# Minibinder mutations against a Gemella NifU domain protein

The target was the NIF system FeS cluster assembly NifU C-terminal domain-containing protein from Gemella, possibly a single domain of it. The site spanned its N-terminal helix, neighbouring strands and C-terminal tail.

Target sequence: MNKEYYETVDKIKFELEKIRPKLIKDGGNIEFINFKNGILKIRFLGECAHCELSHITLKYAIEKTIVEKIPEVNKVIEVKMSVV

Starting minibinder, 94 residues: SLDDENNYLDIGIEIDGKALVVRIFPSGKYEVFEHAGASKKTKKKWKKHLDKFIKFAKEEKDELLKKGVKPSELREYSEYHPELWDKANEKVLN

A model of the two together, with the target as the first chain:
């Protein structure tokens, strides 16, 4: 078990919780998927026919905030998933 | 409730850079999610291993509950324990 890893995940979750209310107001949500080797993977939830541009812009804004505040995070990747 | 919509354990396996995720609930109910844009070849590989993957996920969930992880703690468990996904990749794909 890696104490630094746990502390980094705590910081990530803290930043994601700060963002979540704004996403919920817009009919969306955000989900932590995985953090490994400096790469944070997230998933946007919510439905909109034109949301892809908003997701791209939002992902970069989130990445800037997280990388600025959490040095252990080098990159944020949006993962798009569908129910099988 | 035991199967509250937030009481799940997510476990993923990765093939050719794409992930298949099993979301397993305390009762043993599950949902399967796949990364968008996976090739037909990757989807075929996922289907080949899917039964084994679901079995693995159910066993891991049962083991965690037996060790005292509460249903409400399952989601956070996978977030703090990335080795669970590594174990899944090893056990399911090899």

All structures and outcomes were computed predictions about the interface, and none was checked by experiment. Each design was made from, and compared with, the best one so far, called the incumbent. Mutations always refer to the binder.

## 1. Y8Q and D86N

Binder Tyr8, in a loop, hydrogen-bonded to target Glu31, while Asp86 in helix 3 formed a salt bridge with target Lys36. The predicted effect was strongly negative. No reliable complex emerged. Shortening one side chain and neutralising the other may have removed useful polar contacts.

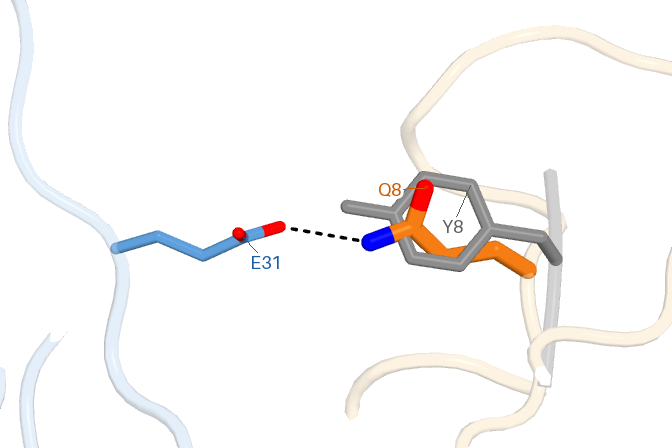
Y8Q is shown near target Glu31, with the old side chain gray, the new one orange and the target blue. Each close-up shows one of several predicted models, with close polar atoms joined by dashes; the text counts only contacts that most of the models share.

## 2. H35E

His35, on binder strand 3, rested against target Val79. Glutamate had a positive predicted effect, and this design became the incumbent. The Val79 contact persisted, so contacts did not explain the gain, although an acid may have suited the surroundings of target Lys80.

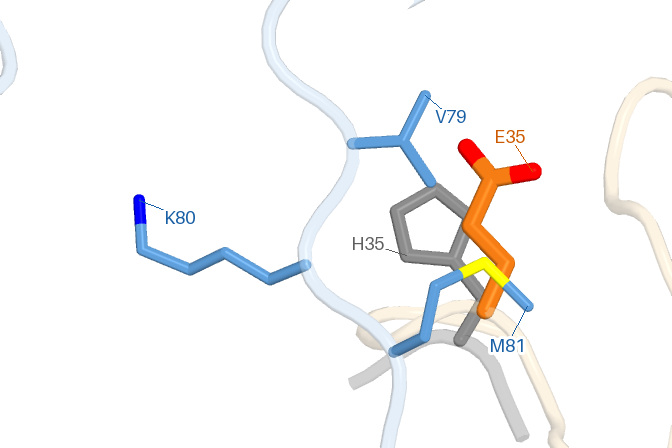
H35E is shown with target Val79, Lys80 and Met81.

## 3. E76P and D86N

Glu76 in binder helix 2 only grazed target Lys13, and binder Asp86 paired with target Lys36. The predicted effect was negative. Pro76 made no lasting contact, and Asn86 scarcely reached Lys36. The lost salt bridge, a helix strained by proline, or both could have been responsible.

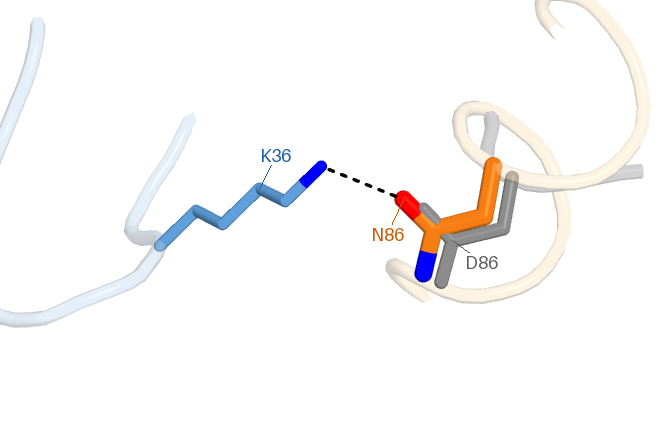
D86N is shown beside target Lys36.

## 4. E83P

Glu83, in binder helix 3, had no stable contact with the target. Proline here had a negative predicted effect. It made no contact either, suggesting a cost within the binder, where proline's restricted backbone could have distorted the helix.

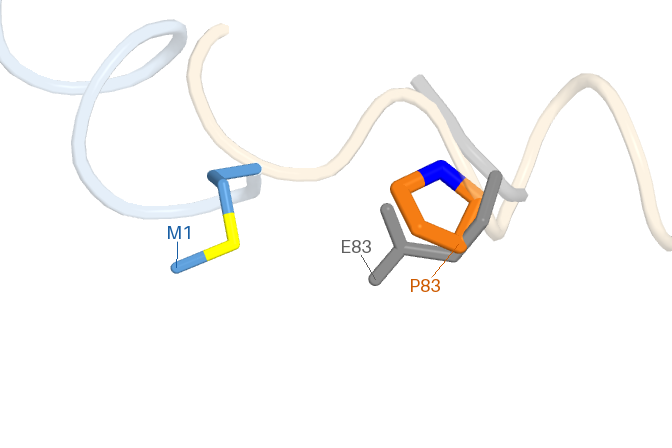
E83P is shown with target Met1.

## 5. E79S and E83A

Glu79 in binder helix 2 formed a salt bridge with target Lys13, lay against Phe32 and shared a backbone hydrogen bond with Tyr5. Binder Glu83 had no regular partner. Together the mutations had a strongly negative predicted effect, leaving the binder's placement uncertain. Serine probably lacked the reach and charge to hold Lys13, though E83A may have contributed.

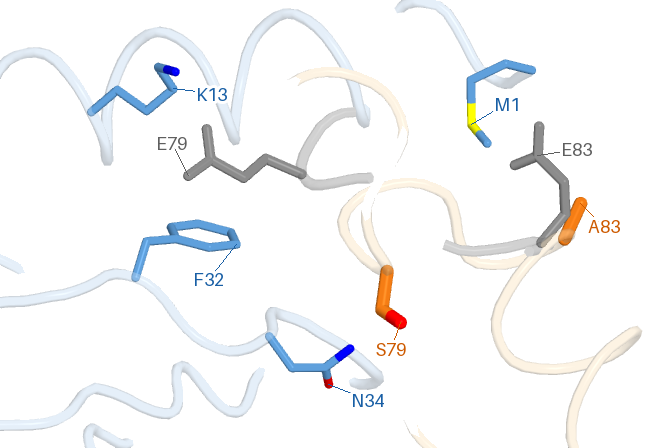
E79S and E83A are overlaid on the earlier pose, with target Met1, Lys13, Phe32 and Asn34.

## 6. Y80K

Tyr80 in binder helix 2 lay across target Tyr6, Val9, Asp10 and Lys13 and hydrogen-bonded to Asp10. The predicted effect was neutral, and the incumbent stayed. Lys80 still touched Tyr6 and Val9 and formed a salt bridge with Asp10. Its long hydrocarbon stem and charged tip apparently stood in for tyrosine's ring and hydroxyl.

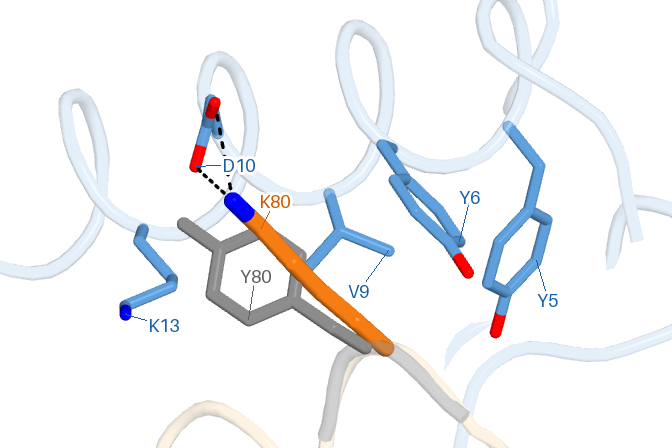
Y80K is shown against target Tyr5, Tyr6, Val9, Asp10 and Lys13.

## 7. A36L and E79R

Binder Ala36, in a loop, touched target Lys80 and bonded to its backbone, while binder Glu79 engaged target Tyr5, Lys13 and Phe32. A large negative effect was predicted, with no dependable pose. Arginine may have been repelled by Lys13, but the bulkier leucine could also have interfered.

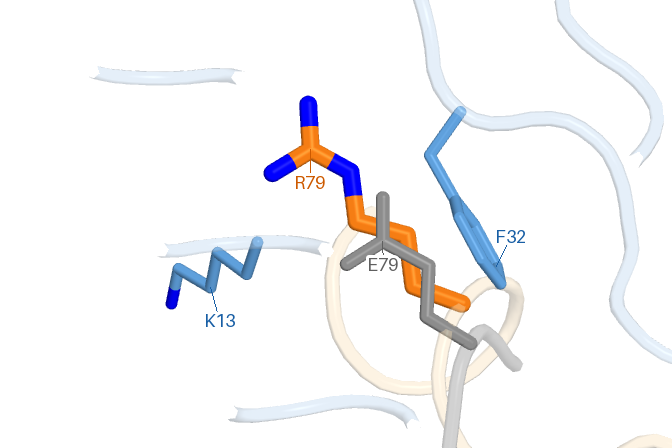
E79R is shown with target Lys13 and Phe32.

## 8. Y80S and P82R

Binder Tyr80 covered the target helix around Val9, and Pro82 in binder helix 3 sat against target Tyr5. The predicted effect was sharply negative, and the complex could not be modelled with confidence. Serine was probably too short to preserve the packing that lysine had partly kept, and arginine may have fitted poorly in proline's place.

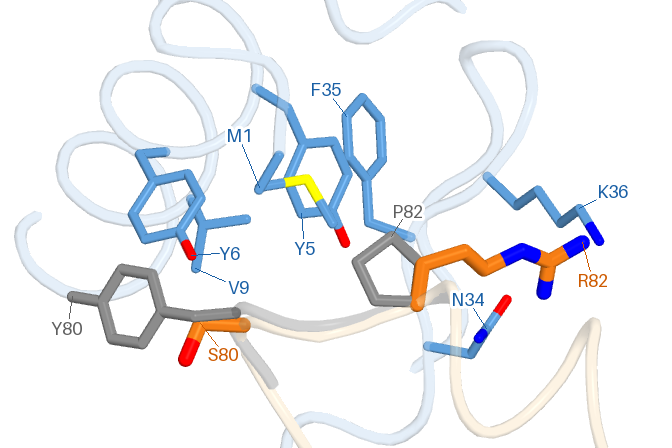
Y80S and P82R are overlaid on the earlier pose, with target residues including Tyr5, Tyr6, Val9 and Lys36.

## 9. V21Y and V32L

Val21 on binder strand 2 touched target Met81. Val32 on strand 3 touched target Val84 and paired with its backbone. The pair had a neutral predicted effect and was not kept.

Tyr21 reached target Ile33, Asn34, Lys41 and Val79, hydrogen-bonding to Lys41. The strand pairing also slid: binder Leu32 now bonded to target Ser82, and binder Glu34 to target Lys80. The new contacts may simply have offset those lost at target Val83 and Val84.

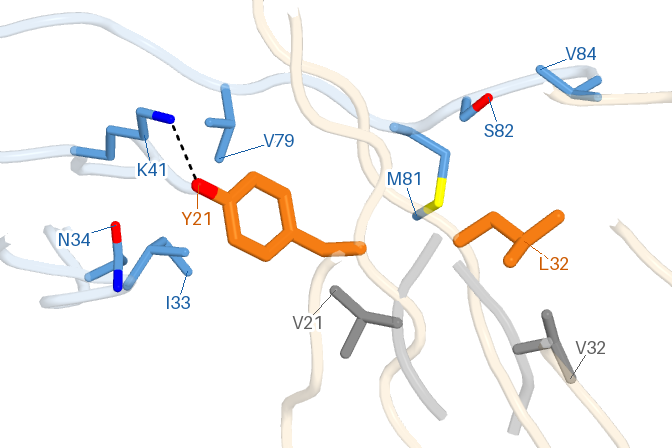
V21Y and V32L are shown with target residues including Ile33, Lys41, Met81, Ser82 and Val84.

## 10. A36Q and H81V

Both positions lay in binder loops, Ala36 pairing with the backbone of target Lys80 and His81 hydrogen-bonding to target Tyr6. Replacing them had a strongly negative predicted effect. No trustworthy pose remained. Valine could not supply histidine's side-chain hydrogen bonding, and glutamine may have crowded the end of the paired strand.

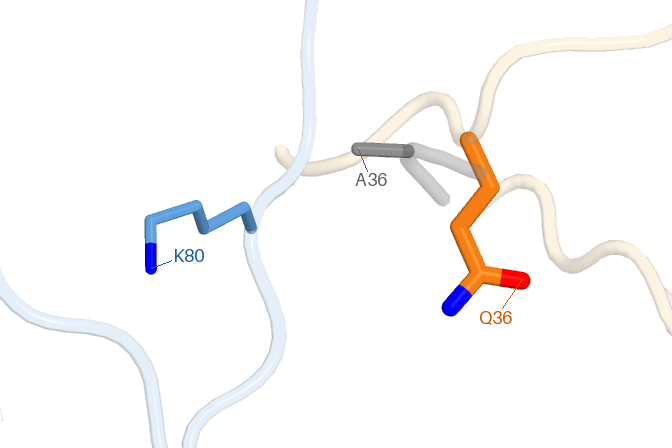
A36Q is overlaid on the earlier pose beside target Lys80.

## 11. A38V and W46F

Neither Ala38, in a binder loop, nor Trp46, in helix 1, consistently touched the target. The predicted effect was positive, making this design the incumbent.

The new residues also stayed off the target, but the pose shifted. Binder Val32, Glu34 and Ala36 now paired with the backbones of target Ser82, Lys80 and Glu78, respectively, moving the strand alignment, or register, by two residues. Binder Ala19 met target Lys41, and binder Val21 moved from target Met81 to Ile33. Altered packing within the binder may have favored this arrangement, although a similar slide in design 9 had brought no gain.

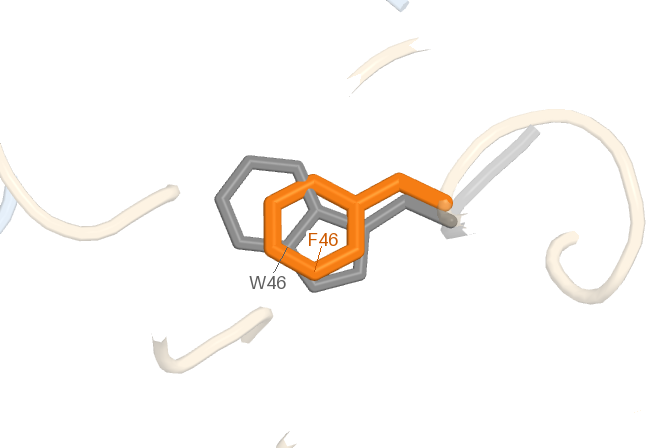
W46F is shown with the old binder overlaid on the new pose and no target residue close enough to draw.

## 12. E34N and A36Q

Glu34 on binder strand 3 paired with the backbone of target Lys80 and hydrogen-bonded to Ser82, while binder Ala36 paired with target Glu78. The predicted effect proved strongly negative. The strand returned to its earlier register, with Asn34 opposite Ser82 and Gln36 opposite Lys80, and binder Ala19 and Val21 lost their new contacts. Every design that enlarged Ala36 had fared badly, hinting at a need for a small residue, but each carried a second mutation.

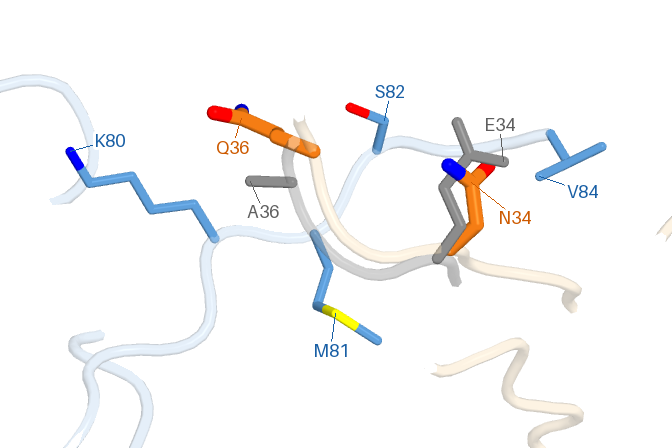
E34N and A36Q are shown with target Lys80, Met81, Ser82 and Val84, the old binder overlaid on the new pose.

## 13. V32L and P82F

Binder Val32 touched target Ser82 and bonded to its backbone, and binder Pro82 nestled against target Tyr5 and Lys36. The mutations had a large negative predicted effect and gave no convincing complex. Because Leu32 had been tolerated in design 9, albeit in another background, the bulky phenylalanine was the likelier cause.

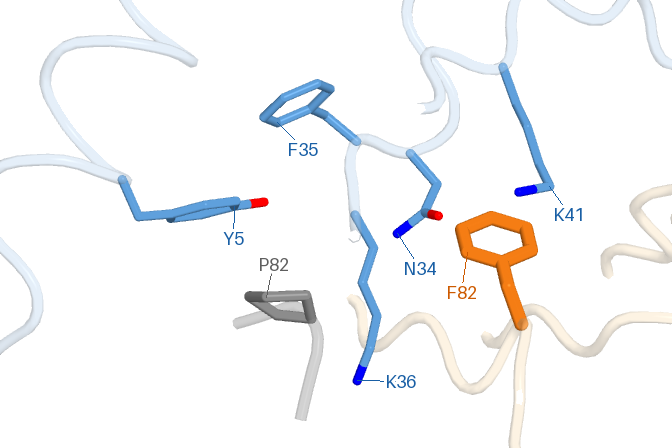
P82F is overlaid on the earlier pose, with target Tyr5, Asn34, Phe35, Lys36 and Lys41.

## 14. P82E

This mutation changed only binder Pro82, which contacted target Tyr5 and Lys36. Its predicted effect was strongly negative. Glu82 still touched Tyr5 but lost Lys36 despite their opposite charges, and binder Trp85 lost target Lys41. New contacts from binder Ala36 to target Lys80 and binder Tyr80 to target Lys13 did not compensate. Together with the arginine and phenylalanine designs, this suggested that proline's compact, rigid ring helped position helix 3.

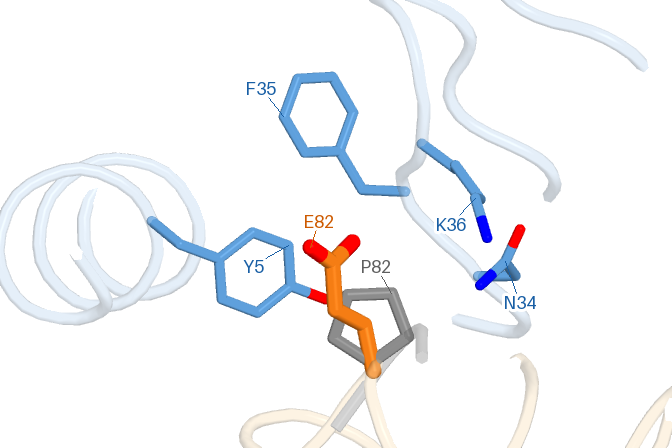
P82E is shown with target Tyr5, Asn34, Phe35 and Lys36.

## 15. Y30H and E34I

On binder strand 3, Tyr30 had no persistent target contact, whereas Glu34 bonded to target Ser82 and the backbone of Lys80. A positive effect was predicted, and the design became the incumbent.

His30 remained off the target. Ile34 kept the backbone bond and lay against target Ser82 and Val84, giving up the hydrogen bond to Ser82. Binder Val32 and Pro82 lost some packing. Isoleucine favors strands and plausibly suited the nonpolar Val84, but its contribution was not separated from that of His30.

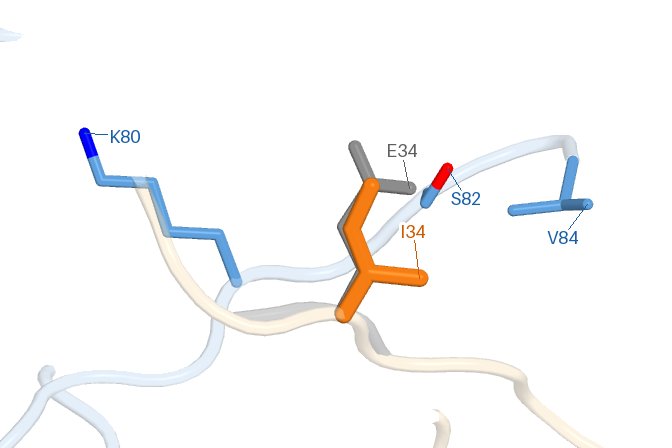
E34I is shown with target Lys80, Ser82 and Val84.

## 16. N89T

Asn89, in binder helix 3, made no sustained contact with the target. The predicted effect was neutral, so the incumbent was retained. Thr89 likewise found no partner. Binder Glu14 gained a salt bridge with target Lys41 and binder Pro82 regained target Lys36, without evident benefit.

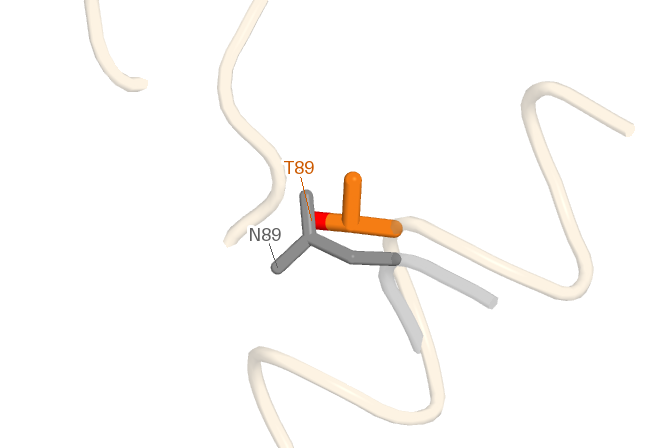
N89T is shown with no target residue close enough to draw.

## The final design and what the predictions favored

Design 15 was the best overall, carrying Y30H, E34I, H35E, A38V and W46F. Its interface was confidently modelled and predicted to be far better than the starting one.

Final sequence: SLDDENNYLDIGIEIDGKALVVRIFPSGKHEVFIEAGVSKKTKKKFKKHLDKFIKFAKEEKDELLKKGVKPSELREYSEYHPELWDKANEKVLN

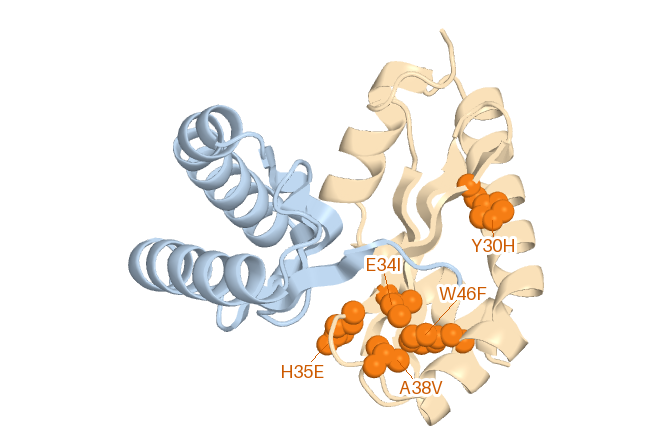
The whole final complex is shown with the target pale blue, the binder pale orange and side chains changed from the start as orange spheres.

Along the target's C-terminal segment, the predictions favored backbone pairing from binder Val32, Ile34 and Ala36 to target Ser82, Lys80 and Glu78. The best design had a branched nonpolar residue at binder position 34, glutamate at 35 against target Ile77, and a small residue at 36. Binder Phe33 lay across target Arg43, Val79, Lys80 and Met81, binder Trp85 covered target Ile33, Asn34 and Lys41, and binder Arg23 formed a salt bridge with target Glu31, although these positions were never varied.

Around the target's N-terminal helix, the predictions favored an acid at binder position 79 facing target Lys13, a large side chain with a polar tip at 80 reaching target Asp10, and proline at 82 against target Tyr5. An acid at binder position 86 appeared to suit target Lys36.

The clearest mutations to avoid were P82E and E83P, each unfavorable alone. Enlarging binder Ala36, shrinking Tyr80, replacing His81, or removing the acid at 79 or 86 also accompanied poorer predictions, but that evidence came only from paired mutations.